# Side-chain substitutions in a nanobody against alkyl hydroperoxide reductase

Target, alkyl hydroperoxide reductase from *Endozoicomonas* (possibly a single domain): MRRFISYPVMGLVLAAMLSACSQSEFTDSSGKGVNLNDDQGRWLALNIWADWCDPCREEIPELNAVYQSDAIRVLGYDFDNSQGAELDNKIAKLAIGFPVVTSSPIDNLKTQTPQVLPATFIINPQGQLVETLYGPQTQNTIEQVIRKQQKKVTVGG

Starting nanobody: QVQLVESGGGLVQAGGSLRLSCAASGFTLSEYSTHWYRQAPGKEREWVAAIFASNGGTHYADSVKGRFTISRDNAKNTVYLQMNSLKPEDTAVYYCNVKRLNAGFRVTQYWGQGTQVTVSA

The predicted pose of the binder on its target:
Amino acid sequence: MRRFISYPVMGLVLAAMLSACSQSEFTDSSGKGVNLNDDQGRWLALNIWADWCDPCREEIPELNAVYQSDAIRVLGYDFDNSQGAELDNKIAKLAIGFPVVTSSPIDNLKTQTPQVLPATFIINPQGQLVETLYGPQTQNTIEQVIRKQQKKVTVGG
Amino acid sequence: QVQLVESGGGLVQAGGSLRLSCAASGFTLSEYSTHWYRQAPGKEREWVAAIFASNGGTHYADSVKGRFTISRDNAKNTVYLQMNSLKPEDTAVYYCNVKRLNAGFRVTQYWGQGTQVTVSA
Repeated sequence: MRRFISYPVMGLVLAAMLSACSQSEFTDSSGKGVNLNDDQGRWLALNIWADWCDPCREEIPELNAVYQSDAIRVLGYDFDNSQGAELDNKIAKLAIGFPVVTSSPIDNLKTQTPQVLPATFIINPQGQLVETLYGPQTQNTIEQVIRKQQKKVTVGG
Repeated sequence: QVQLVESGGGLVQAGGSLRLSCAASGFTLSEYSTHWYRQAPGKEREWVAAIFASNGGTHYADSVKGRFTISRDNAKNTVYLQMNSLKPEDTAVYYCNVKRLNAGFRVTQYWGQGTQVTVSA
């Protein structure tokens, strides 16, 4: 007699399994889910900043310009791991125009907390760290590093 | 040798006031951005207030705005946290932390040992 299993039990198990597949790696300061990888094949510049860090503040217009080009993804992370209203106030005061994640990317990138600020992680479309830039950057230096990395992948080298 | 020492903690009734001090020796405190953090039992450390080296700007967590004031006395090489209208929720160990960038953009920071603040109902 193989008919003692009711459809409701099987339906509940299947629904639970489907619910588990949609979580993002990070949440940005607006509550939006964010992943390091990109299904559109864009590279990512992830910038570690602090509001007390003068060269961090001075480079933010350059990072905003990279973000506005929409050719390269840009994310920020506060070195001091601020949250909520504190983080929102810093973003506004520094005029950061790109998304800021609210948890540390260090473990996901399999790297160490930088001892130099600012620091910019260069991340491929697969979500892997390929290069770290130390000190203040420009739009041009970030774009040049990414073009160089893209050429390595295209040439098969 | 470098030292960063907090003082001024204690037991106070709700609605009362305390002034914490963070005194530096072995370095010039005004070259650093100074931060106050606090940690209540069983909770993560949280940021409270800061005064920046570069412009002397002051910043506060929302939970303490209007009640706490951070200030710096360069002649005494000391940062203060004036805490008014204290609440039981302000009970914590308060830590002083200083941060700056050195040559090559290297982060340098120091922590004090902490001072206990207890606010009774």

All structures and binding outcomes here are computed, not measured. Numbering is sequential along each chain, not by an antibody scheme.

The site centres on the target's Trp52, in a loop just before the helix carrying Pro55. The nanobody's CDR2 and CDR3 loops pack against this tryptophan, and CDR3 also forms backbone hydrogen bonds with the target's Gln115 and Leu117. Each step modifies the running best and is compared with it.

## Leucine 101 to valine, phenylalanine 105 to tyrosine

In CDR3, Leu101 packs against the target's Trp52, Cys53 and Pro55. Phe105 lies against the target's Pro55, Gly135 and Pro136 and bonds to Leu117 through the backbone.

Predicted affinity rises, and the variant becomes the running best. Val101 gives up Pro55, while Tyr105 keeps the phenylalanine's contacts, as suits a flat ring among prolines. The contacts do not explain the gain, and neither substitution can be credited alone.

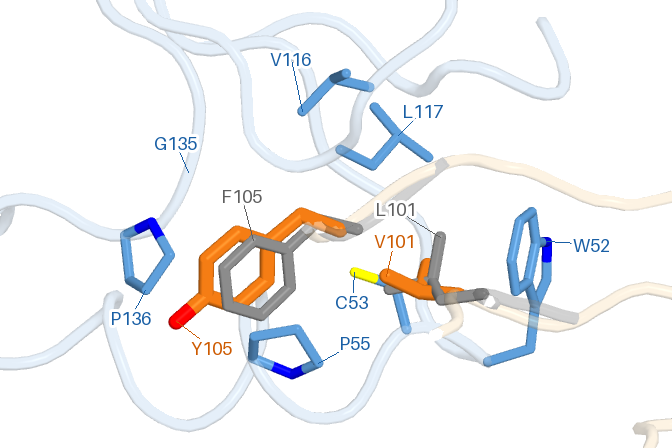
Leucine 101 to valine and phenylalanine 105 to tyrosine near the target's Trp52, Pro55 and Pro136, with old side chains gray, new ones orange and target residues blue. Dashes in these pictures mark polar contacts in a single prediction; the description keeps to bonds found in a majority of the models.

## Lysine 99 to alanine

Lys99 of CDR3 rests on the target's Trp52 and forms a salt bridge with its Asp80.

The variant is a far poorer predicted binder. Alanine still touches Trp52, but the salt bridge disappears, and the nanobody's Phe52 also loses the tryptophan. Lysine probably serves twice, offering its hydrocarbon stem to the ring and its charge to the aspartate.

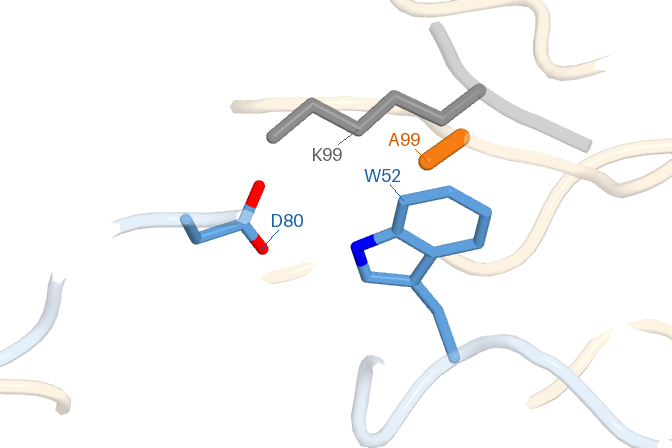
Lysine 99 to alanine, with the target's Trp52 and Asp80.

## Valine 107 to leucine

Val107 of CDR3 contacts the target's Trp52, Phe79, Gln115 and Leu117, with a backbone hydrogen bond to Gln115.

This design ranks higher and is carried forward. Leucine keeps the hydrogen bond but packs only on Trp52 and Phe79, and the nanobody's Ser33 now meets Trp52. The longer side chain may fit the aromatic pair more closely.

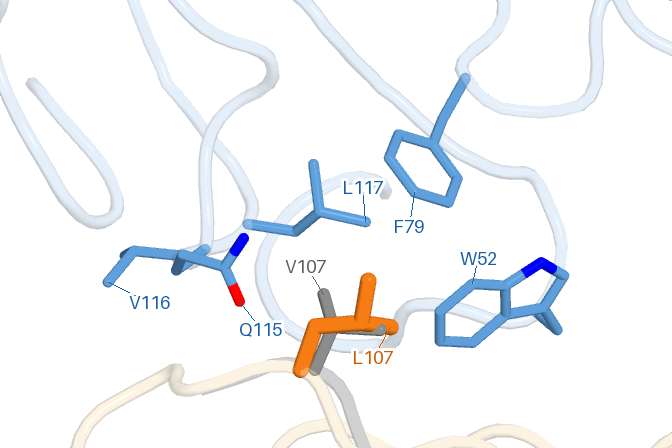
Valine 107 to leucine, with the target's Trp52, Phe79 and Gln115.

## Phenylalanine 52 to tyrosine, lysine 99 to asparagine

Phe52 of CDR2 packs on the target's Asp51 and Trp52, while Lys99 pairs with its Asp80.

Predicted affinity falls steeply, and no reliable bound arrangement emerges. Short, neutral asparagine cannot form the salt bridge, which may be explanation enough; the tyrosine's own effect is unknown.

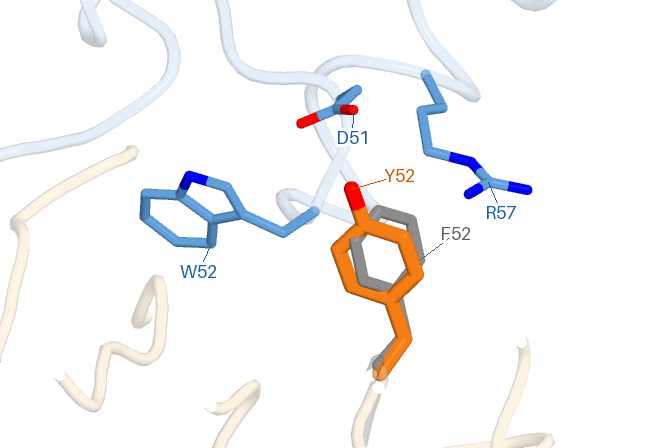
Phenylalanine 52 to tyrosine, overlaid on the earlier pose near the target's Asp51, Trp52 and Arg57.

## Phenylalanine 52 to asparagine, lysine 99 to tryptophan

The same nanobody residues, both in contact with the target's Trp52, are replaced differently.

The variant ranks far lower and cannot be placed with confidence. Position 52 loses its ring, and position 99 trades its charge for bulk. Either could be responsible.

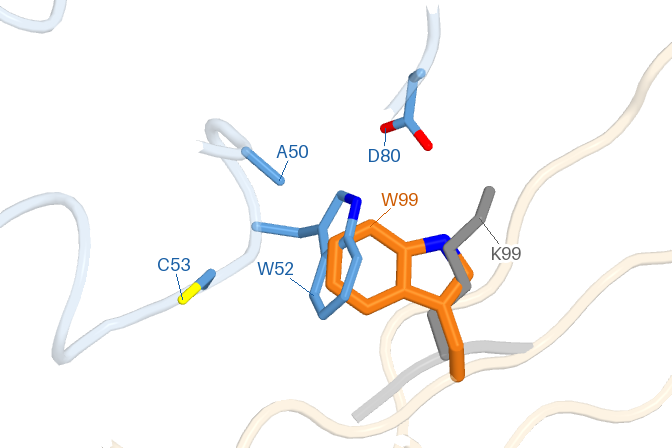
Lysine 99 to tryptophan, overlaid on the earlier pose beside the target's Trp52 and Asp80.

## Arginine 100 to threonine, tyrosine 105 to lysine

Arg100 of CDR3 only grazes the target's Trp52, whereas Tyr105 covers its Pro55, Gly135 and Pro136.

The design is predicted to bind much worse, and its position on the target is uncertain. A flexible, charged lysine is probably a poor partner for prolines, although the threonine may share the blame.

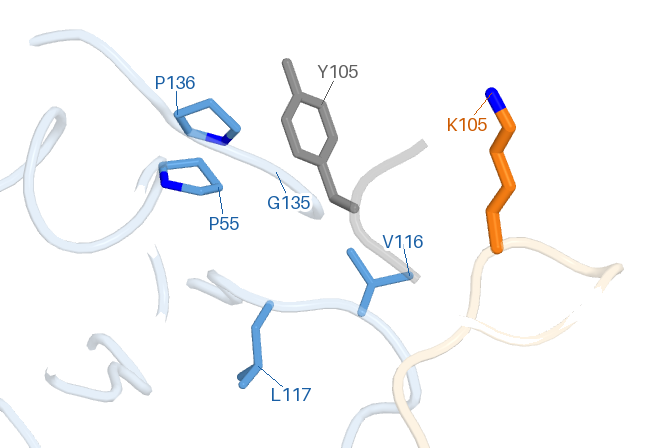
Tyrosine 105 to lysine, overlaid on the earlier pose near the target's Pro55, Gly135 and Pro136.

## Arginine 106 to tyrosine

Arg106 of CDR3 lightly brushes the target's Gln115 and Val116.

Predicted affinity falls. The tyrosine does pack against Val116, so an added contact is no guarantee of improvement. The contacts leave the decline unexplained.

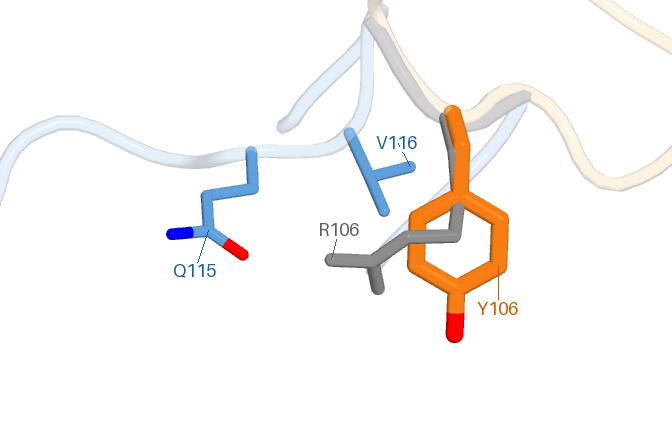
Arginine 106 to tyrosine, with the target's Gln115 and Val116.

## Valine 101 to threonine, tyrosine 105 to methionine

The nanobody's Val101 sits against the target's Trp52 and Cys53, and its Tyr105 against the proline patch.

The result is a much poorer predicted binder, with no dependable model of the complex. Threonine brings a hydroxyl to a nonpolar contact, and methionine, though hydrophobic, lacks a flat ring. Both are plausible costs that this step cannot separate.

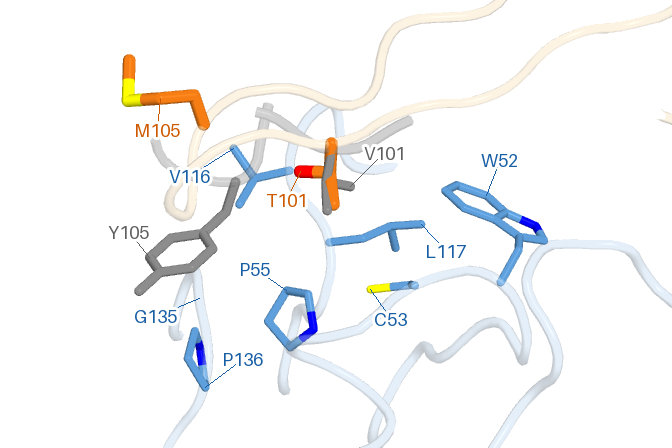
Valine 101 to threonine and tyrosine 105 to methionine, overlaid on the earlier pose near the target's Trp52, Cys53 and Pro136.

## Alanine 103 to serine

Ala103 of CDR3 makes no lasting contact with the target.

Predicted affinity is essentially unchanged, and the running best keeps alanine. Serine finds no partner either, consistent with a position outside the interface.

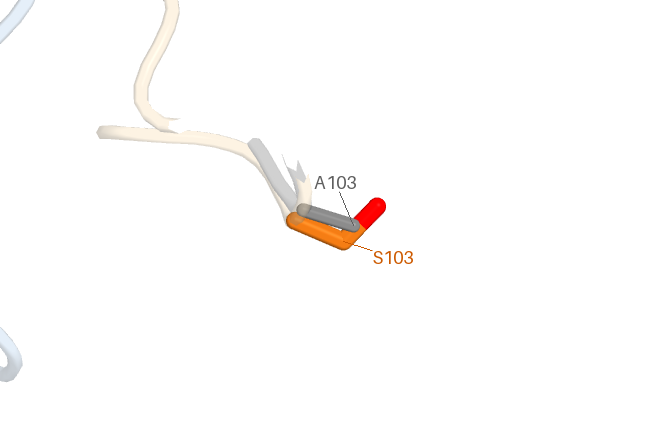
Alanine 103 to serine, with no target residue near enough to draw.

## Tyrosine 105 to arginine

Here the nanobody's Tyr105, lying on the target's Pro55, Gly135 and Pro136, changes alone.

The variant ranks far lower and yields no trustworthy pose. This single substitution suffices for the loss. Together with the lysine and methionine variants, it suggests that the patch prefers an aromatic ring to a long, flexible chain.

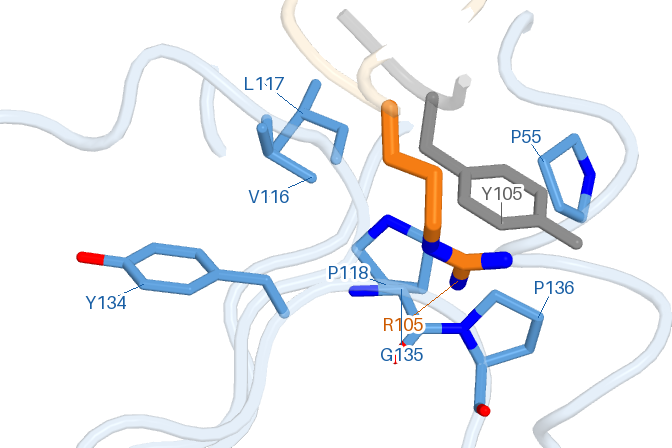
Tyrosine 105 to arginine, overlaid on the earlier pose near the target's Pro55, Gly135 and Pro136.

## Phenylalanine 52 to lysine, glutamine 109 to methionine

The nanobody's Phe52 packs on the target's Asp51 and Trp52; Gln109 of CDR3 has only a glancing contact with the target's Phe79.

Predicted affinity drops sharply. Lys52 forms a salt bridge with Asp51 but lies near the target's like-charged Lys93, and Met109 packs on Phe79. The nanobody's His35 shifts from Trp52 to Asp80, while its Tyr37 and Trp47 gain contacts with the target's Asp80 and Ser82, respectively. Repulsion and lost packing on Trp52 may outweigh these additions, though neither substitution is isolated.

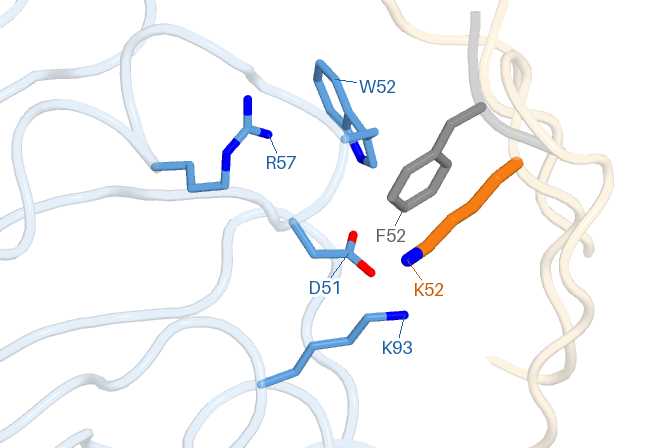
Phenylalanine 52 to lysine, with the target's Asp51, Trp52 and Lys93.

## Arginine 100 to leucine

The nanobody's Arg100 makes only marginal contact with the target's Trp52.

The variant is predicted to bind far worse. Leucine is equally peripheral; the nanobody's Val101 gains the target's Leu117, and its Ser33 loses Trp52. These small shifts hardly explain so large a fall. Arginine may instead help to shape CDR3.

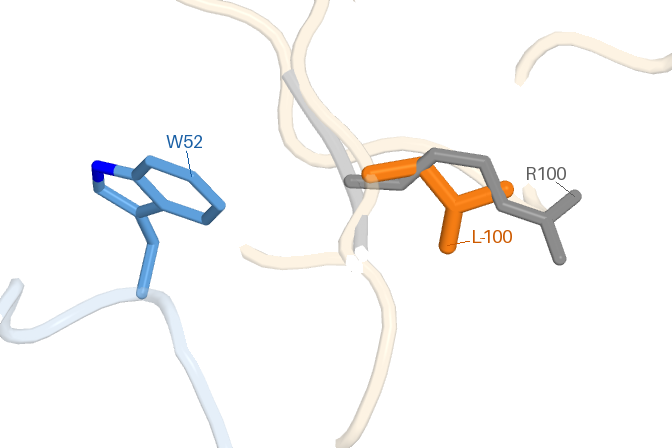
Arginine 100 to leucine, beside the target's Trp52.

## Lysine 99 to proline, leucine 107 to alanine

Both CDR3 residues pack on the target's Trp52, with Lys99 also reaching Asp80 and Leu107 reaching Phe79.

The design ranks much lower, and no convincing complex is obtained. Proline removes the charge and constrains the backbone, while alanine probably leaves a gap beside the aromatic rings. Their separate costs are unknown.

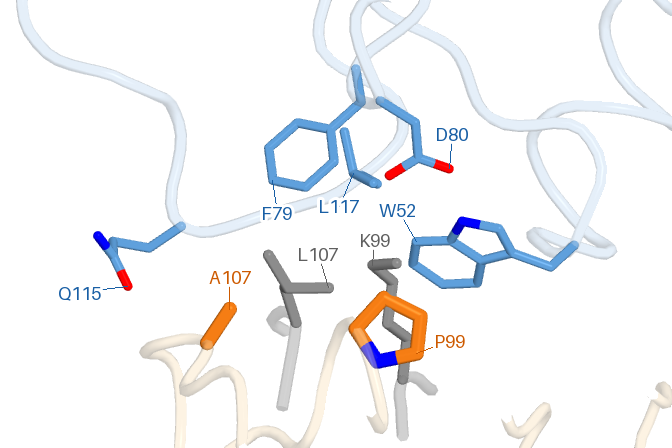
Lysine 99 to proline and leucine 107 to alanine, overlaid on the earlier pose near the target's Trp52, Phe79 and Asp80.

## Serine 33 to tryptophan, arginine 100 to lysine

Ser33 of CDR1 packs against the target's Trp52, which the nanobody's Arg100 just skims.

This is a far poorer predicted binder. Trp33 contacts the target's Asp51 and Trp52, while the nanobody's Phe52 loses both, as though crowded out. The nanobody's His59 gains packing on the target's Lys93. Lys100 remains peripheral, but losing the arginine may also contribute.

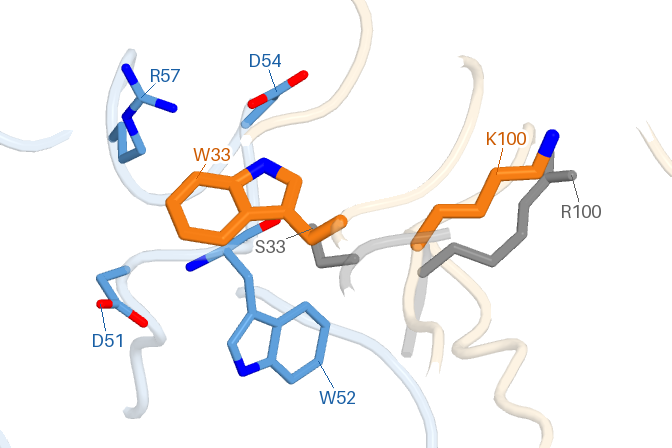
Serine 33 to tryptophan and arginine 100 to lysine, with the target's Asp51 and Trp52.

## Serine 54 to tyrosine, glycine 104 to glutamate

Ser54 of CDR2 scarcely meets the target's Asp54, and Gly104 of CDR3 is similarly marginal to its Val116.

Predicted affinity rises, and both substitutions enter the running best. Tyr54 packs on the target's Trp52, Asp54 and Arg57, Glu104 has no stable partner, and the nanobody's Val101 gains the target's Leu117. The tyrosine's broad contact is the likelier source of the gain, although it is not tested alone.

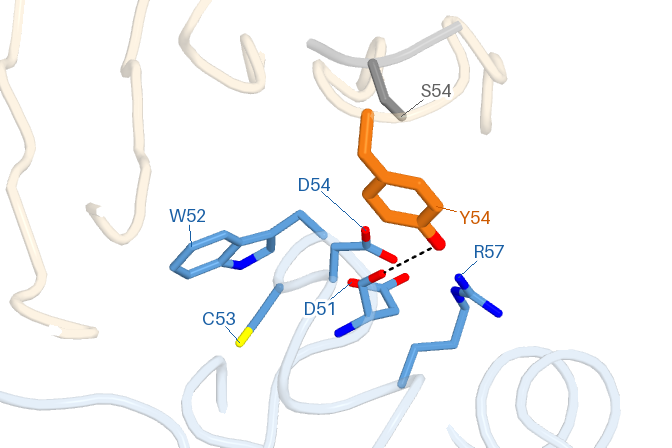
Serine 54 to tyrosine, with the target's Trp52, Asp54 and Arg57.

## The resulting design

The best design overall carries Tyr54, Val101, Glu104, Tyr105 and Leu107. It ranks far higher than the starting nanobody, and its interface is modelled with confidence.

Its sequence: QVQLVESGGGLVQAGGSLRLSCAASGFTLSEYSTHWYRQAPGKEREWVAAIFAYNGGTHYADSVKGRFTISRDNAKNTVYLQMNSLKPEDTAVYYCNVKRVNAEYRLTQYWGQGTQVTVSA

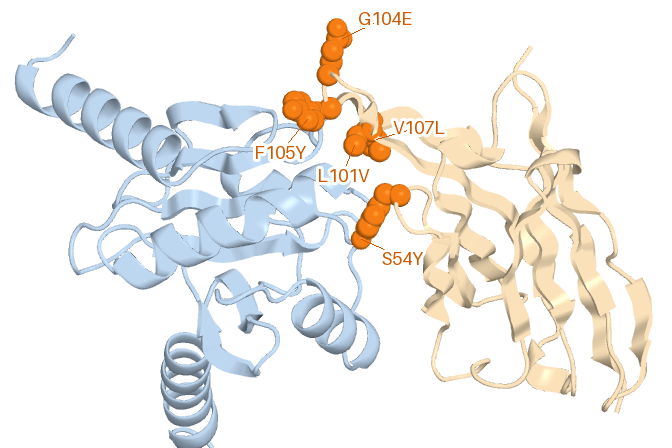
The final complex, with the target pale blue, the nanobody pale orange and side chains that differ from the start as orange spheres.

## What the target wants from a binder

The predictions favor enclosing the target's Trp52, here with the nanobody's Ser33, His35, Phe52, Tyr54, Lys99, Val101 and Leu107. They most clearly support lysine at 99 for the target's Asp80, an aromatic ring at 105 for its proline patch, and leucine at 107 for its Trp52 and Phe79. Paired substitutions point more tentatively to rings at 52 and 54, a nonpolar residue at 101 and a small one at 33. CDR3's backbone hydrogen bonds to the target's Gln115 and Leu117 persist in the best design.

The predictions disfavor removing the charge at 99 or putting a flexible chain at 105, and they caution against positive charge near the target's Lys93. They also favor keeping the nanobody's Arg100 and Arg106: a residue that makes little contact with the target is not necessarily free to change.